Student: Which surface of the target does the binder cover?

Tutor: The target is a TIGR03618 family F420-dependent PPOX class oxidoreductase from Actinomycetota, and the binder lies across a strand, neighbouring loops and the end of a helix. All structures and binding outcomes here are computed, not measured.

Student: The target sequence is: MTATFNERVRKVLDAPNLALVATVDSSGAPCVQPTWFDTDGDTLRINTQEGRAWPERVRRDARVSICVVNATETTEYVEVRGRVIEETREGGLEHIDTLSRKYLGIDYPHHYEGEERTVFRIKPDKVIYVNLLEAIPGVPPVSER

The starting minibinder, 63 residues long, is: SEREARIREAAEALGRQRERYGPGIFRQIMKNVFGLTDEEVAALNAALDDEVRRRFEEALRGQ

Co-folded model of the target and the binder:
Amino acid sequence: MTATFNERVRKVLDAPNLALVATVDSSGAPCVQPTWFDTDGDTLRINTQEGRAWPERVRRDARVSICVVNATETTEYVEVRGRVIEETREGGLEHIDTLSRKYLGIDYPHHYEGEERTVFRIKPDKVIYVNLLEAIPGVPPVSER
Amino acid sequence: SEREARIREAAEALGRQRERYGPGIFRQIMKNVFGLTDEEVAALNAALDDEVRRRFEEALRGQ
Repeated sequence: MTATFNERVRKVLDAPNLALVATVDSSGAPCVQPTWFDTDGDTLRINTQEGRAWPERVRRDARVSICVVNATETTEYVEVRGRVIEETREGGLEHIDTLSRKYLGIDYPHHYEGEERTVFRIKPDKVIYVNLLEAIPGVPPVSER
Repeated sequence: SEREARIREAAEALGRQRERYGPGIFRQIMKNVFGLTDEEVAALNAALDDEVRRRFEEALRGQ
């Protein structure tokens, strides 16, 4: 079953908040690094260059977890558990421009001759939304305890 | 020039990112997204610092 993004989740994912991307190395150990990302329908996309370690990890084990903290309200975050389902160089240069517009407000400023960019598409299996300042039914806010 | 204007625009945008997330996370983004080496990040940080100084001096002269 493919998880979907409701409105509150989309607001966190569509704003220029960083993705903390967890992958699994060859020993089964978790690895985490920050990067840019966007959404495309109910999937996430990450853009990378060849030769980096984390693309090799996802090629070996497609499972990923992505945490996106709302940088302007750090008690609000989204966790997406999923897997990489597509990898392509097609449109990679256009996609890094799209990401650059999201995060920097300009086309990507570091294009160079011979540049190759790879797009990884992530299918969500589970989406978890949290806002620690919201009342949970039957449980008072932490600040009132 | 047009090239100089584009370089200044990029420096302003990257400077805002560095200010937003702090130098530590900014360094990791420059490495993970831009593919920069440690030396290149250091050079970028120096260039961004120069751009901040230049804008501050221009604002004072414009008073």

How do they meet?

Tutor: The binder's first helix runs along target Leu104, Ile106 and Pro109 and reaches Leu18. Its second covers target Pro34, Thr35 and Trp36. This design is the current lead to begin with.

Student: Take L36F with E39A. Binder Leu36 rests on target His110, while Glu39 has no lasting contact.

Tutor: The predicted effect is neutral, so neither is kept. Phe36 rests on the same histidine, and Ala39 stays clear of the target.

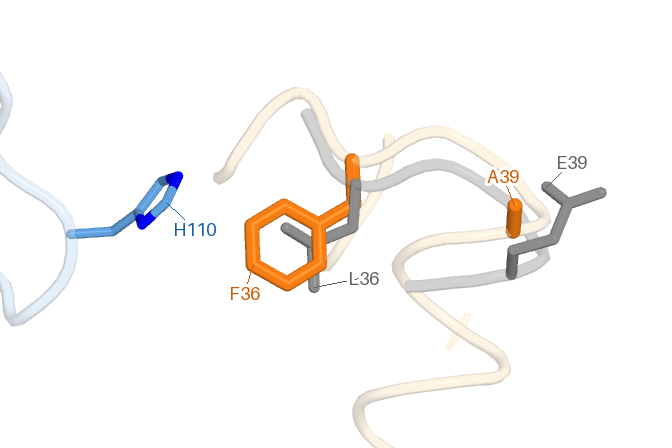
L36F and E39A with target His110, showing old side chains in gray, new ones in orange and target residues in blue. The close-ups each come from a single predicted structure, whose polar contacts are dashed; the description keeps to bonds found in a majority of the models.

Student: What about A13G and Q28N? Binder Ala13 sits against target Leu104, and Gln28 against target Pro34.

Tutor: They are expected to hurt badly, and no reliable complex emerges. Glycine may loosen the helix, and the shorter asparagine may fall short of the proline.

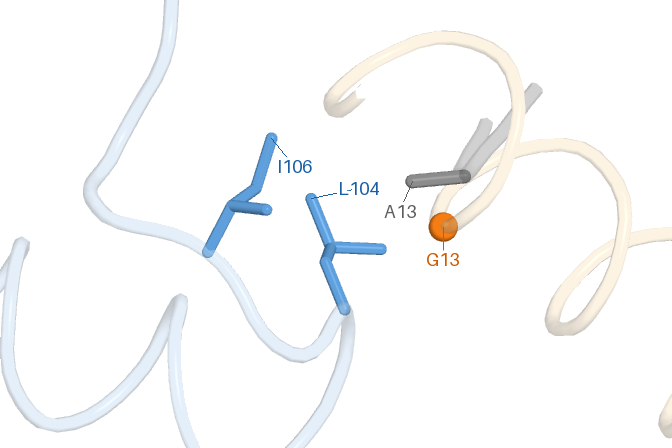
A13G with target Leu104 and Ile106.

Student: And R20K with N32Y? Binder Arg20 grazes the target around Pro16, while Asn32 hydrogen-bonds to target Arg52 and the Pro34 backbone.

Tutor: This scores below the current lead. Lys20 still grazes target Pro16, but Tyr32 leans on target Gln33 instead of making those bonds. Their loss is the likelier cause.

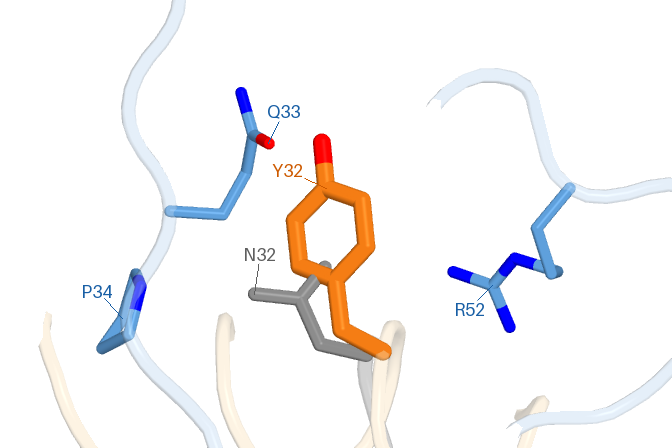
N32Y with target Gln33, Pro34 and Arg52.

Student: Suppose A13G comes with F34Y. Besides Ala13's contact with target Leu104, this involves binder Phe34, nestled among target Trp36, Tyr108, Pro109 and His110.

Tutor: The predicted effect is strongly negative, leaving the placement uncertain. An added hydroxyl might fit poorly among those rings, but both designs with Gly13 fare badly, so tyrosine may not be responsible.

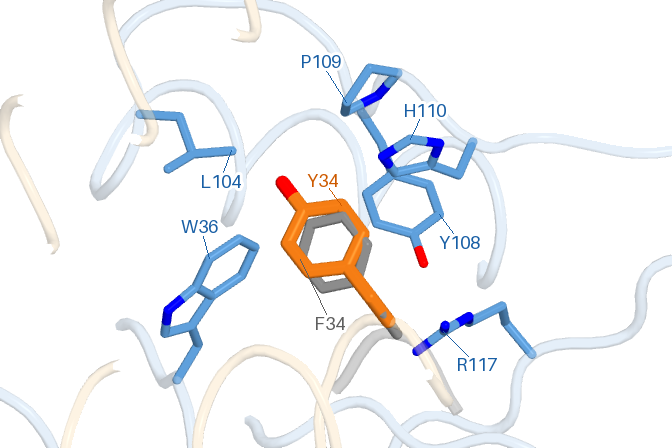
F34Y with target Trp36, Tyr108, Pro109 and His110.

Student: How about G15T, Y21H, L36F and A42D? Binder Tyr21 lies on target Leu18 and hydrogen-bonds to the target's Pro16 backbone. Leu36 meets target His110, and the others lack steady contacts.

Tutor: Together they are expected to help, and this becomes the current lead. His21 keeps the leucine contact without the hydrogen bond, and Phe36 stays on the histidine. The contacts don't explain the gain, though replacing glycine might steady the first helix.

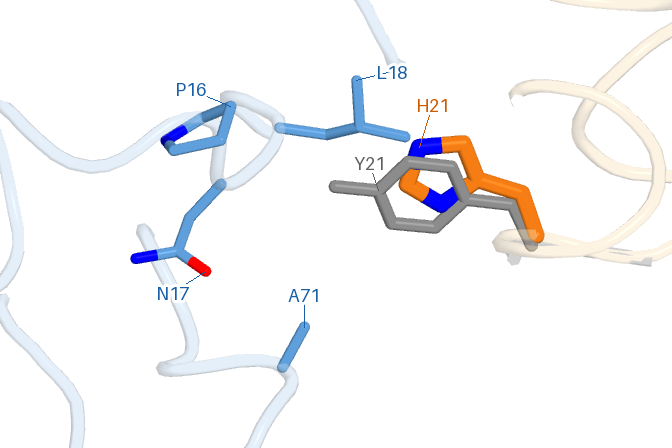
Y21H with target Pro16 and Leu18.

Student: Consider R16K, I25Y, K31Q and V33A. Binder Arg16 and Ile25 brush target Leu104 and Leu18, respectively. The backbones of binder Lys31 and Val33 bond to target Arg52 and Arg117, and Val33 also presses on target Thr35 and Trp36.

Tutor: That scores far below the current lead, with no dependable binding position. Alanine could leave a gap where valine fits, although the other replacements may contribute.

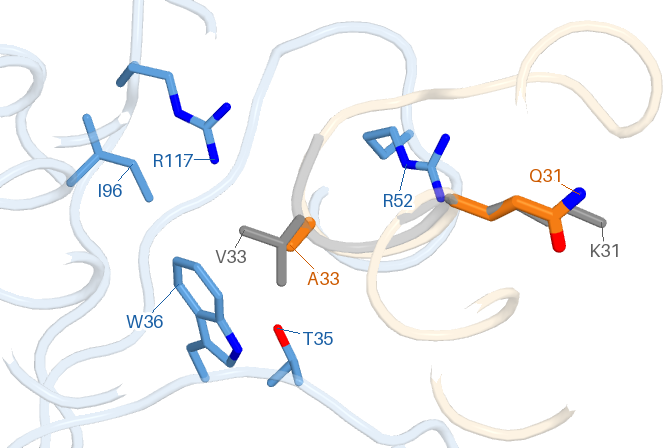
V33A and K31Q with target Thr35, Trp36, Arg52 and Arg117.

Student: What of E9R with E39A? Binder Glu9 lies against target Ile106, and Glu39 has no regular partner.

Tutor: The prediction is essentially unchanged, and the current lead stays. Arg9 only skims the isoleucine and Ala39 makes no steady contact, suggesting that neither negative charge matters much.

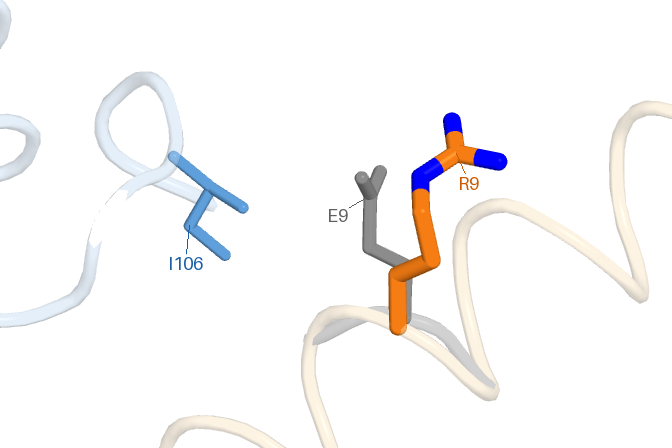
E9R with target Ile106.

Student: And V52D with R53L? Neither binder residue, in the loop before the fourth helix or at its start, consistently touches the target.

Tutor: The predicted effect is positive, so both join the current lead. They remain away from the target, but binder Leu60 now settles on target Pro109, and its backbone bonds to target His110. Aspartate can cap a helix's start, so the pair may reposition the fourth helix.

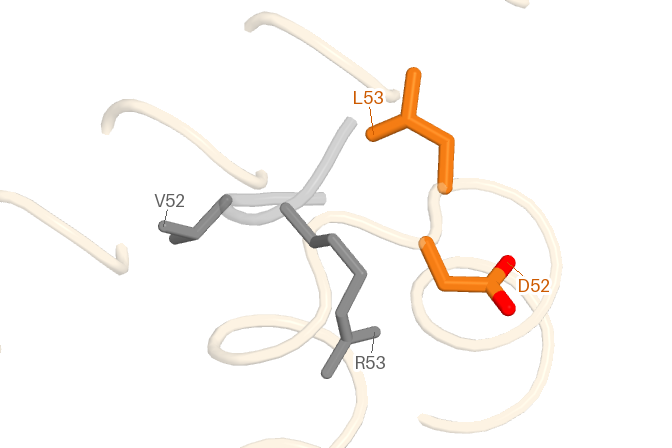
V52D and R53L, with no target residue near enough to draw.

Student: Take E9A, Q17Y, V33W and L60H. Binder Glu9 meets target Ile106, Gln17 meets target Leu104, Val33 covers target Thr35 and Trp36, and Leu60 has those new contacts.

Tutor: These are expected to hurt severely, and the binder has no convincing placement. Tryptophan may be too bulky for valine's spot, but it isn't tested alone.

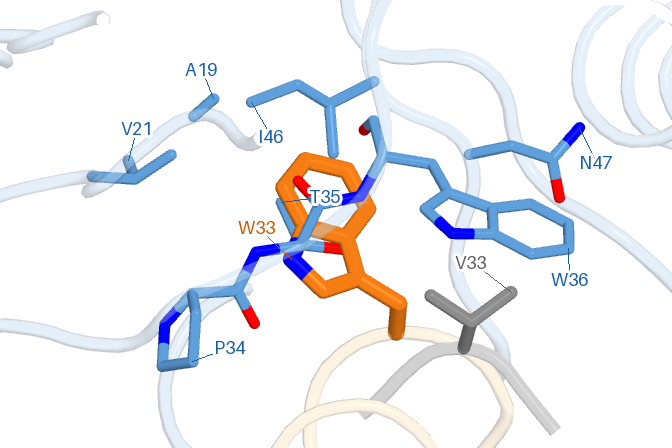
V33W with target Pro34, Thr35 and Trp36.

Student: What happens with R16E, V33S, F34A and F36M? Binder Arg16 skims target Leu104, Val33 and Phe34 flank target Trp36, and Phe36 rests on target His110.

Tutor: The design scores far below the current lead and yields no trustworthy complex. Shrinking both Val33 and Phe34 probably strips nonpolar cover from the tryptophan.

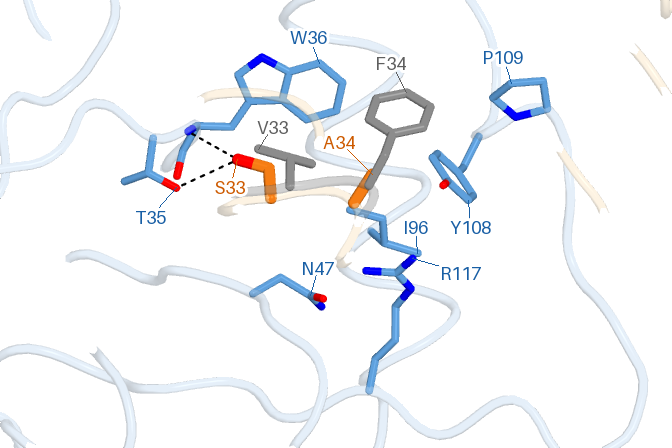
V33S and F34A with target Thr35, Trp36, Tyr108 and Pro109.

Student: How about H21W, V33H, G35Q and R61T? Binder His21 lies on target Leu18, and Val33 on target Thr35 and Trp36. Binder Gly35 brushes target Gln49 and Arg52, and Arg61 brushes target His110.

Tutor: The predicted effect is sharply negative. Trp21 spreads onto target Asn17 and Ala71, His33 hydrogen-bonds to target Thr35 and the Trp36 backbone, and Gln35 bonds to target Gln49. Thr61 changes little. However, binder Gln28, Ile29 and Leu60 lose their packing on target Pro34, Thr35 and Pro109, respectively. The new bonds seem to come at the cost of a snug fit.

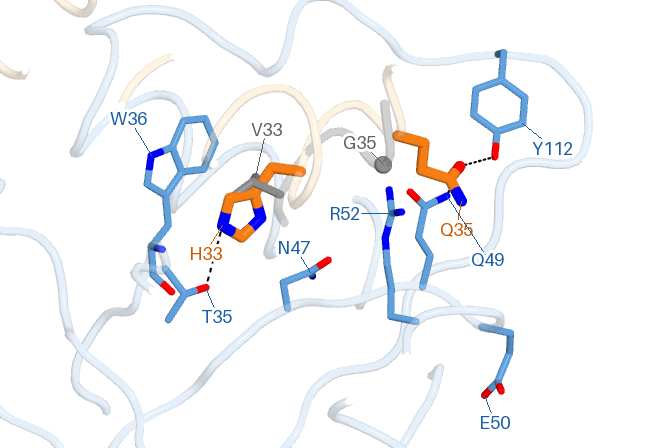
V33H and G35Q with target Thr35, Trp36, Gln49 and Arg52.

Student: Suppose we make A13F, I25V, N32D and F36Y. In the current lead, Ala13 touches target Ile106, Ile25 grazes target Leu18, Asn32 bonds to target Pro34 and Arg52, and Phe36 meets target His110.

Tutor: Expect them to hurt greatly, with no credible arrangement predicted. Aspartate could pair with arginine but cannot donate a hydrogen bond to the proline's carbonyl, and phenylalanine may crowd position 13.

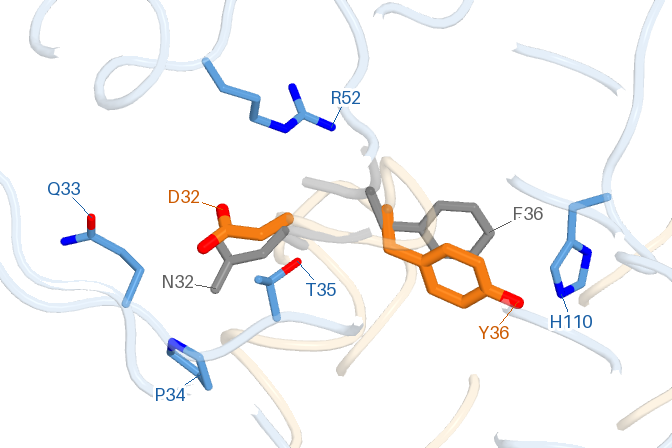
N32D and F36Y with target Pro34, Arg52 and His110.

Student: And N32A with F36W? Again, binder Asn32 bridges target Pro34 and Arg52, while Phe36 lies on target His110.

Tutor: It scores below the current lead. Binder Trp36 adds a hydrogen bond to the histidine, but Ala32 holds target Arg52 only through its backbone. Binder Ala10, Val33 and Phe34 also slip off target Pro109, Thr35 and Trp36, respectively. As with tyrosine at 32, losing the amide plausibly removes an anchor, though the bulky tryptophan could also shift things.

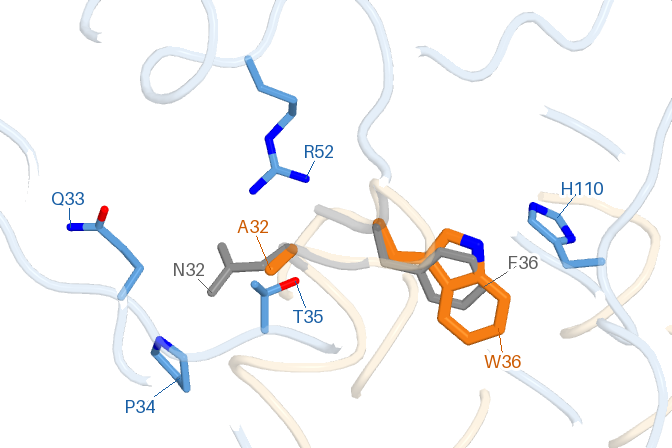
N32A and F36W with target Pro34, Arg52 and His110.

Student: What about Q17Y and I29P? Binder Gln17 touches target Leu104, and Ile29 fits among target Leu18, Pro34, Thr35 and Trp36.

Tutor: The predicted effect is heavily negative, and the complex becomes uncertain. Proline probably disrupts the second helix while removing a central nonpolar side chain. Tyr17 may contribute too.

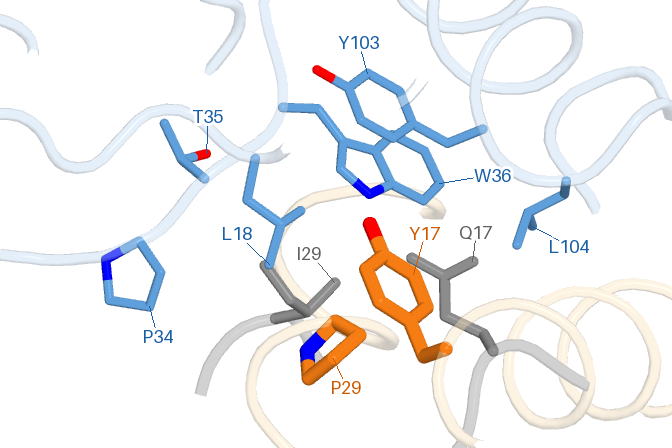
I29P and Q17Y with target Leu18, Pro34, Trp36 and Leu104.

Student: Consider Q28H with F34A. Binder Gln28 lies on target Pro34, and Phe34 fills the space by target Trp36, Tyr108, Pro109 and His110.

Tutor: This falls far below the current lead, with no reliable placement. Alanine likely leaves that space empty, though histidine's share is unknown.

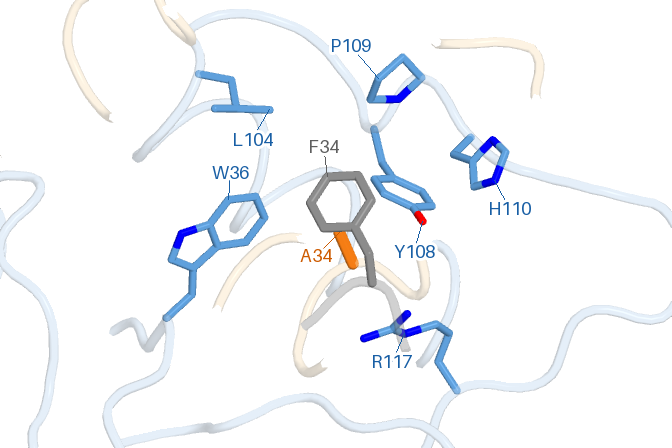
F34A with target Trp36, Tyr108, Pro109 and His110.

Student: And V33R with L60K? Binder Val33 covers target Thr35 and Trp36, and Leu60 rests on target Pro109.

Tutor: They are expected to hurt considerably, and no clear binding position appears. Both put long, charged side chains at nonpolar contacts, where shedding water would be costly.

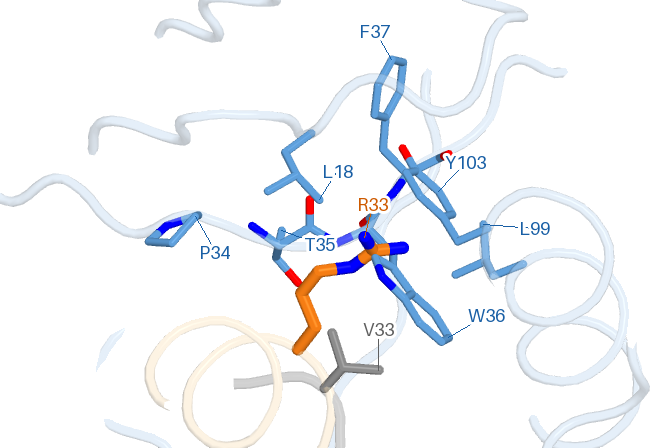
V33R with target Pro34, Thr35 and Trp36.

Student: Which design is best overall?

Tutor: The one carrying G15T, Y21H, L36F, A42D, V52D and R53L. It scores far above the start, and its interface is predicted with confidence.

Its sequence is: SEREARIREAAEALTRQRERHGPGIFRQIMKNVFGFTDEEVDALNAALDDEDLRRFEEALRGQ

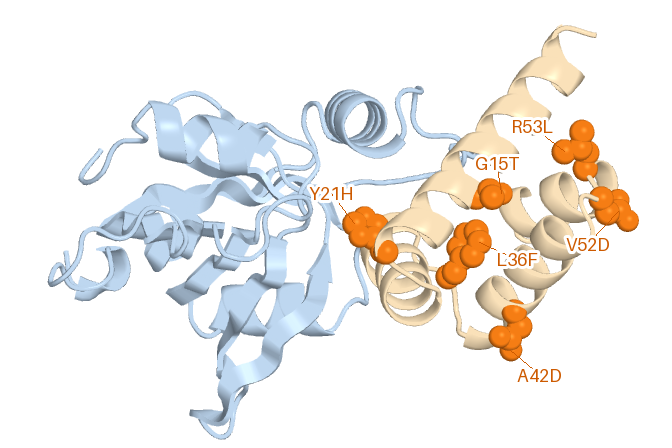
The final complex, with the target pale blue, the binder pale orange and side chains that differ from the start as orange spheres.

Student: So what does this target want from a binder?

Tutor: The predictions favor a nonpolar cluster around target Trp36: branched Ile29, compact Val33 and aromatic Phe34. Beside it, they favor a small amide, Asn32, bridging target Arg52 and the Pro34 backbone. At the edges, they favor keeping binder Ala13 and Gln17 by target Ile106 and Leu104, Gln28 on target Pro34, leucine or phenylalanine at 36 on target His110, and Leu60 on target Pro109. Positions off the interface are worth varying, since they may bring another helix into contact.

They disfavor glycine at 13, proline at 29, shrinking Phe34, making position 33 smaller, bulkier or polar, and trading packing for extra hydrogen bonds. Because the replacements come in groups, each single-position preference remains an inference.